A binder for this site on YchJ, a UPF0225 protein from Escherichia coli, faces a surface that mixes aromatic and aliphatic side chains with glycines and charged groups. It must bury nonpolar surface without depriving charges of water or a partner.

Target sequence: MSQLCPCGSAVEYSLCCHPYVSGEKVAPDPEHLMRSRYCAFVMKDADYLIKTWHPSCGAAALRAELIAGFAHTEWLGLTVFEHCWQDVDNIGFVSFVARFTEGGKTGAIIERSRFLKENGQWYYIDGTRPQFGRNDPCPCGSGKKFKKCCGQ

Starting minibinder, 93 residues: QDELDVDLDELSDPEYRREYIRYNAGIDPDNATPEDREHMEMFYRLFDFFRRLARRSGGGQTLREFLEENPFLYWAFLRLLRAIRRYLRRRRQ

Predicted structure:
Amino acid sequence: MSQLCPCGSAVEYSLCCHPYVSGEKVAPDPEHLMRSRYCAFVMKDADYLIKTWHPSCGAAALRAELIAGFAHTEWLGLTVFEHCWQDVDNIGFVSFVARFTEGGKTGAIIERSRFLKENGQWYYIDGTRPQFGRNDPCPCGSGKKFKKCCGQ
Amino acid sequence: QDELDVDLDELSDPEYRREYIRYNAGIDPDNATPEDREHMEMFYRLFDFFRRLARRSGGGQTLREFLEENPFLYWAFLRLLRAIRRYLRRRRQ
């Protein structure tokens, strides 16, 4: 397949996130994990999302809810605009904008996601909403002001 | 009616969350079909999940306060609520 990875890396999917989503490889850091999880949303792969969520969060109980959430969402793209981790750290962060449509209306998830390394493997934990001023440049990179773009 | 302005801890109370479903999701718990009950249980699982995560932050929040600080979960909650409202519209004739 010669399609570019949905995660926005400008690399072919087969060489970017597919090895992680397929289980061939384990994501080596929080950014690779977050990009692969975005691809799992695009592919509607609830099991990859659950597998990469820290077990203490109990996401396995929400499989049906995740699938229901996929049903009417089309993803438009991902922008990673901040990340912070070190190889020796057990906690890492990635901030992103994931754009989508539902029913003809455009929306965005903007999150600073927290990741935990346990037994050599990174897991998603939770996230918070980064704050942007209404006139700040939109973190998605569109060149528009936040209020007029992803801050709607 | 604002379905988000509820105390997240109160959603653990069986009577409270039953009334929440009645007024905000539109399922009548007293006349619930098996499919209605499956949808109610999806909300209950999500509420329990939210409460578990909120306890890491000290608890005592409204659902709104929790979801505004958890964007992915906010997105997920709204999609579940929308799916249930679509389900109920299908049943009306």

All structures and binding outcomes described here came from computation, and none from experiment.

## Candidate 1

Asn70→Leu + Pro71→Trp altered the entry to binder helix 5. Loop residue Asn70 had only grazed the target, while Pro71 had rested against target Ile110, Glu111, Thr128 and Arg129. The change seemed to hurt predicted binding greatly, and the variant could not be placed reliably. Tryptophan may have been too bulky for the proline's site, although the two substitutions were not separated.

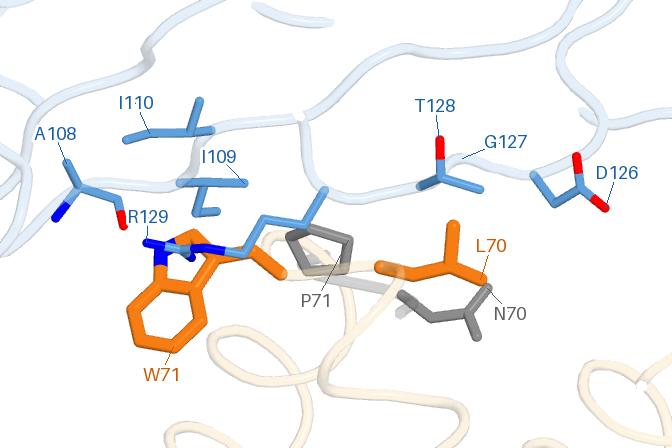
Asn70→Leu + Pro71→Trp is overlaid on the earlier pose near target Ile110, Thr128 and Arg129, with old side chains gray, new ones orange and target residues blue. Only one of the repeated predictions is pictured each time, with dashes for its possible hydrogen bonds; the text counts only contacts that most of the models share.

## Candidate 2

Phe72→Met replaced a helix 5 residue that touched target Phe41, Trp53 and Leu66 and made a backbone hydrogen bond to target Glu111. Compared with the running best, still the starting design, it produced looser predicted binding. No dependable pose emerged. Flexible methionine probably filled this aromatic pocket less well than a flat ring.

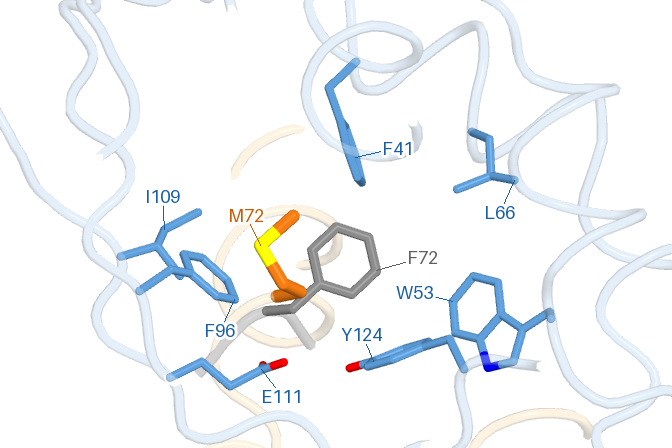
Phe72→Met is shown with target Phe41, Trp53, Leu66 and Glu111.

## Candidate 3

Met42→Lys changed a helix 3 side chain lying against target Ala64 and Glu65. Once it was introduced, the design became a weaker predicted binder, with no well-defined placement. Any attraction to the glutamate apparently failed to make up for methionine's nonpolar contact.

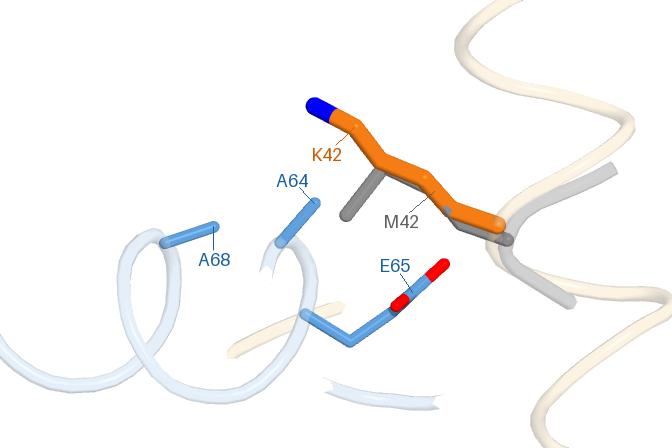
Met42→Lys is shown with target Ala64, Glu65 and Ala68.

## Candidate 4

Phe49→Ile + Asn70→Thr replaced the peripheral loop asparagine and a helix 3 ring that covered target Trp53, Cys57, Gly58 and Leu62. The binder carrying both was predicted to underperform the running best. Its position on the target was uncertain. Loss of the ring was a plausible cause, but the threonine could also have contributed.

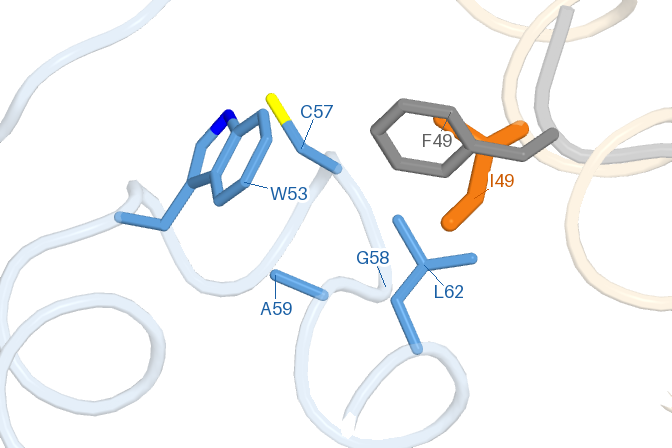
Phe49→Ile is shown with target Trp53, Cys57, Gly58 and Leu62.

## Candidate 5

Trp75→Ser exchanged a helix 5 indole that contacted the target's Gly69, Thr73, Trp75, Phe100 and Ile109. The modelled interaction lost much strength against the running best, and no reliable arrangement was found. Serine presumably left this broad, largely nonpolar patch unfilled.

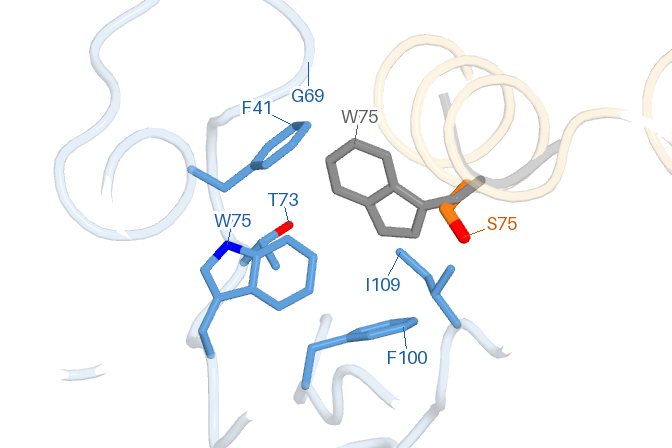
Binder Trp75→Ser is shown with target Gly69, Trp75, Phe100 and Ile109.

## Candidate 6

Arg79→Ala shortened a helix 5 residue that formed a salt bridge with target Glu102. The change seemed to help predicted binding and was carried forward. Ala79 met target Gly69, and binder Trp75 gained contact with target Phe70, while binder Arg86 lost its hydrogen bond to target His72. A small side chain may have let the helix settle against the glycine, with binder Arg82 still available to pair with the glutamate.

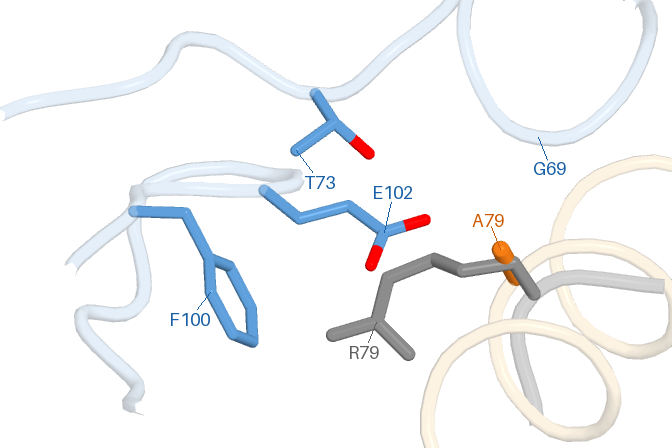
Arg79→Ala is shown with target Gly69, Thr73 and Glu102.

## Candidate 7

Phe49→Val replaced the ring that now lay over target Trp53, Gly58 and Leu62. Relative to the running best, it produced far looser computed binding. Valine reached only Leu62. Binder Pro71 and Leu73 lost contact with target Ile110 and Trp53, respectively, and binder Phe72 lost its backbone hydrogen bond. The ring therefore appeared to help seat helix 5 as well as fill its own site.

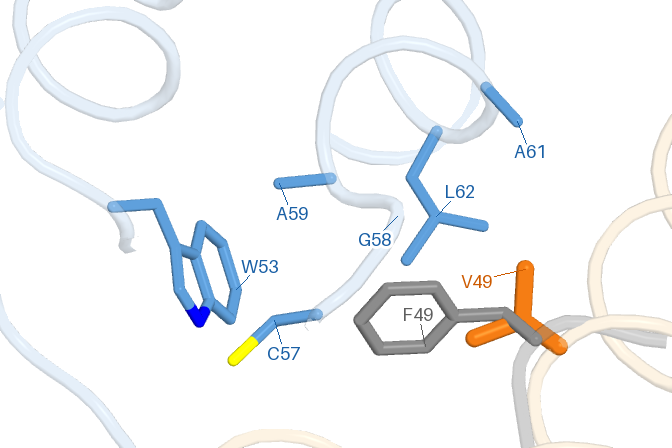
Phe49→Val is shown with target Trp53, Gly58 and Leu62.

## Candidate 8

Ala25→Leu enlarged a helix 2 residue that had no consistent contact with the target. With it, the design became a much tighter predicted binder and the new running best. Leu25 also stayed off the target, but binder Leu46 gained contact with target Glu65, and binder Trp75 gained a hydrogen bond to target Thr73. Better packing within the binder was possible, though direct contacts did not explain the gain.

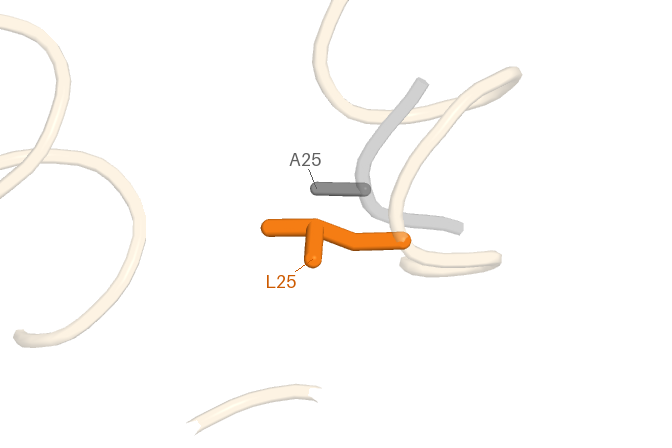
Ala25→Leu is shown with no target residue near enough to draw.

## Candidate 9

His39→Tyr + Arg82→Ala changed a helix 3 residue without a regular target partner and a helix 5 arginine salt-bridged to target Glu102. In the predictions, this binder fell far short of the running best. Ala82 still touched the glutamate but could not pair with its charge, Tyr39 remained unengaged, and binder Leu46 and Phe72 lost target Glu65 and Leu66, respectively. The missing salt bridge was a likely contributor, but neither substitution was tested alone.

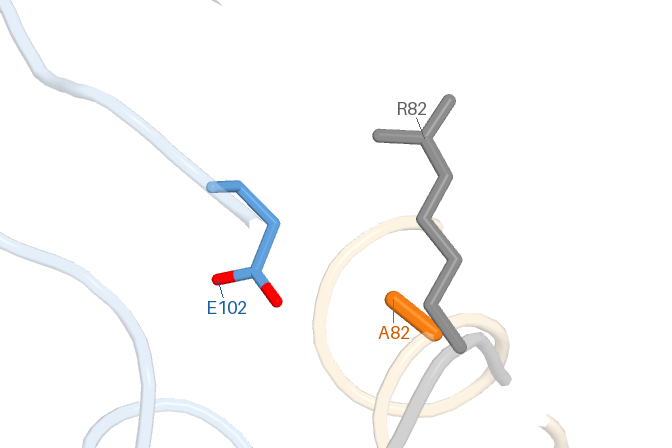
Arg82→Ala is shown with target Glu102.

## Candidate 10

Leu53→Ala + Ala76→Leu altered positions in helices 3 and 5, neither in sustained contact with the target. The predicted interaction gained strength over the running best, and both were kept. Leu76 reached target Leu66 and binder Leu80 met target Ala68, while Ala53 stayed clear and the contacts gained in candidate 8 disappeared. Added nonpolar burial may have been responsible, although the share due to Ala53 was unknown.

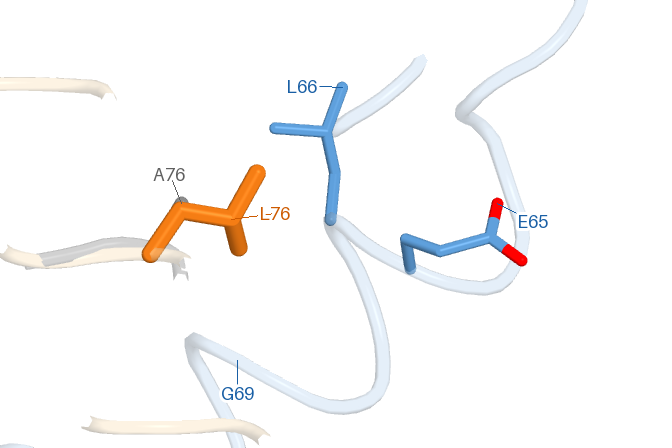
Ala76→Leu is shown with target Glu65, Leu66 and Gly69.

## Candidate 11

Arg86→Leu replaced a helix 5 residue that leaned on target His72 and formed a salt bridge with target Glu102. The change seemed to do essentially nothing to predicted binding and was not kept. Leucine found no lasting partner, suggesting that the arginine's contacts were dispensable, perhaps because binder Arg82 already engaged the same glutamate.

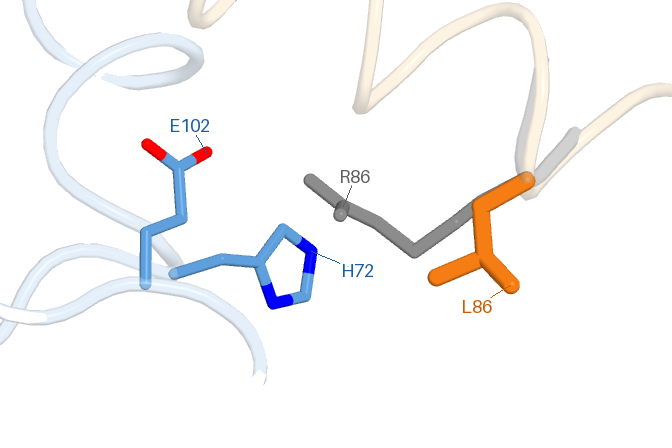
Arg86→Leu is shown with target His72 and Glu102.

## Candidate 12

Leu76→Lys changed the helix 5 leucine resting on target Leu66. Against the running best, it produced much looser predicted binding, and the complex had no trustworthy pose. Burying a charge beside the target leucine was probably costly, despite nearby target Glu65.

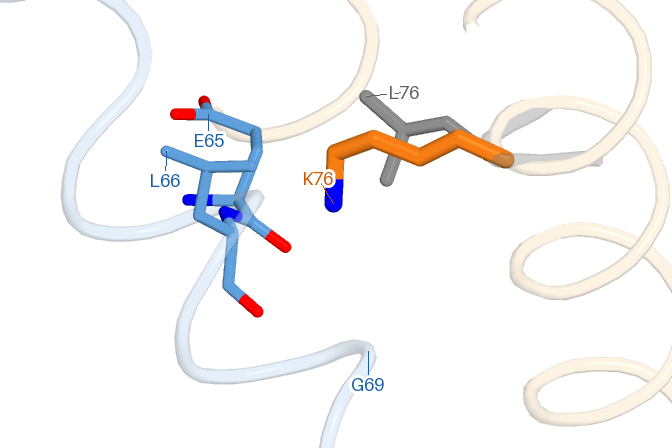
Leu76→Lys is shown with target Glu65, Leu66 and Gly69.

## Candidate 13

Asn70→Tyr enlarged the loop residue that brushed target Gly127. Once it was introduced, predicted binding was neither appreciably tighter nor weaker, and the running best stood. Tyrosine only skimmed target Asp126 and Gly127. Among other shifts, binder Glu69 gained a backbone hydrogen bond to target Arg129, while binder Leu80 left target Ala68. The ring probably lay too near the rim to add much.

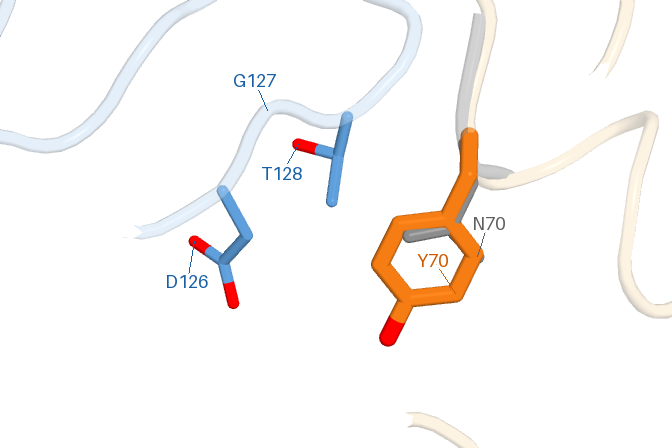
Asn70→Tyr is shown with target Asp126, Gly127 and Thr128.

## Candidate 14

Ala79→Ser added a hydroxyl to the residue touching target Gly69. The resulting binder roughly matched the running best in computed binding and was not adopted. Serine kept the glycine contact, although binder Arg82 no longer lay against target Glu102. Considered with the earlier arginine, this suggested that small size mattered more here than strictly nonpolar character.

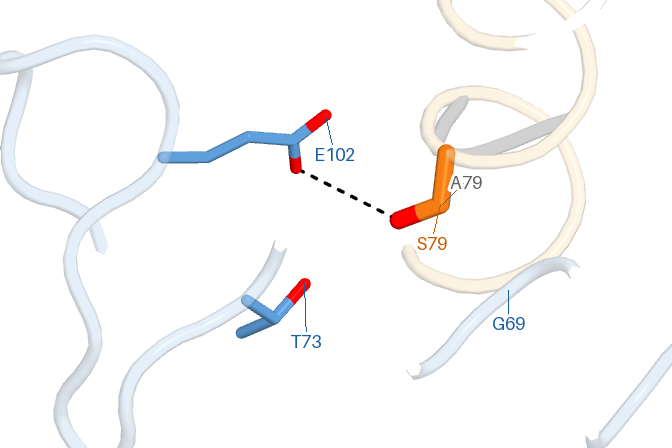
Ala79→Ser is shown with target Gly69, Thr73 and Glu102.

## Candidate 15

Pro71→Met replaced the proline nestled among target Ile110, Glu111, Thr128 and Arg129. The modelled interaction lost strength against the running best. Methionine touched target Ile109, Ile110 and Arg129, and binder Trp75 and Ala79 gained contacts, but binder Phe72 lost its backbone hydrogen bond to target Glu111. Compact, rigid proline may have held the neighbouring backbone in position for that bond.

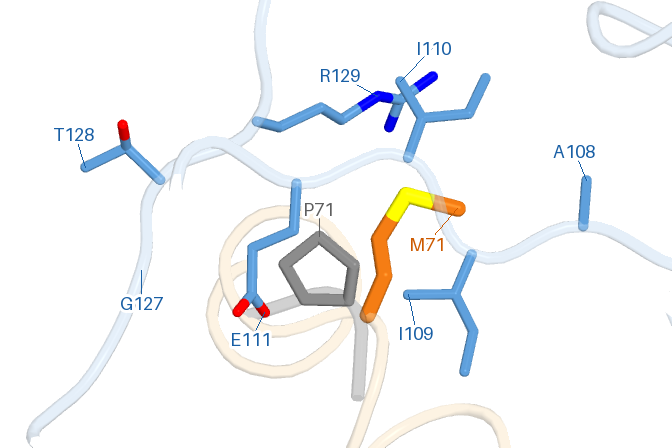
Pro71→Met is shown with target Ile109, Ile110, Glu111 and Arg129.

## Candidate 16

Met42→Ser + Phe72→Arg changed the methionine spanning target Ala64, Glu65 and Ala68 and the ring enclosed by target Phe41, Trp53 and Leu66. The pair seemed to hurt predicted binding. Ser42 hydrogen-bonded to target Glu65. Arg72 touched target Phe41 and Tyr124 and formed a salt bridge with target Glu111, but approached the like charge of target Arg37. The new polar bonds apparently did not offset the lost nonpolar packing, though neither substitution's effect was isolated.

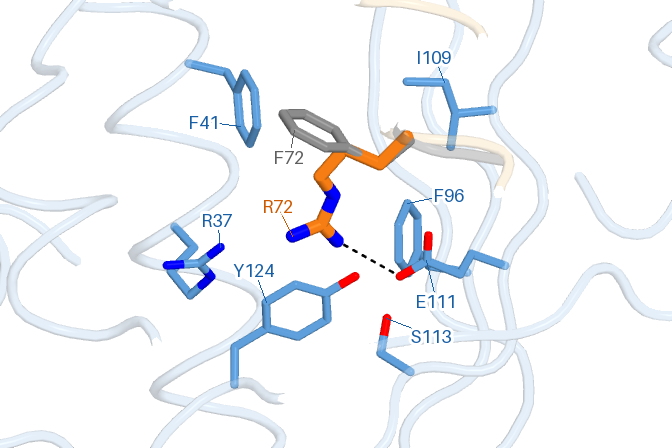
Phe72→Arg is shown with target Arg37, Phe41, Glu111 and Tyr124.

## Final design and interface preferences

Candidate 10 was the overall best, carrying Ala25→Leu + Leu53→Ala + Ala76→Leu + Arg79→Ala. It ranked far above the start in predicted binding, and its interface was modelled with confidence.

Final sequence: QDELDVDLDELSDPEYRREYIRYNLGIDPDNATPEDREHMEMFYRLFDFFRRAARRSGGGQTLREFLEENPFLYWLFLALLRAIRRYLRRRRQ

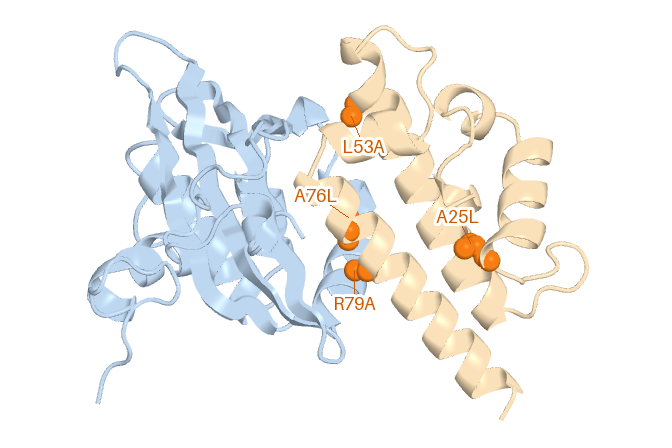
The final complex is shown with the target pale blue, the binder pale orange and side chains that differ from the start as orange spheres.

The predictions favored a largely nonpolar face on binder helices 3 and 5, anchored by aromatic side chains. Binder Phe49 covered target Trp53 and Leu62, binder Phe72 sat among target Phe41, Trp53 and Leu66, and binder Trp75 spread from target Gly69 to Phe100 and Ile109. Around these anchors, the preferred binder residues were proline at 71, methionine at 42, a small residue at 79, and leucine at 76, which arrived together with alanine at 53. Leucine at 25 was favored from outside the interface. Binder Arg82 appeared worth keeping opposite target Glu102, whereas position 86 tolerated leucine and position 70 tolerated tyrosine.

The predictions disfavored shrinking the aromatic anchors, enlarging the proline, and placing long, positively charged side chains at binder positions 42, 72, 76 or 79, even with a target glutamate nearby.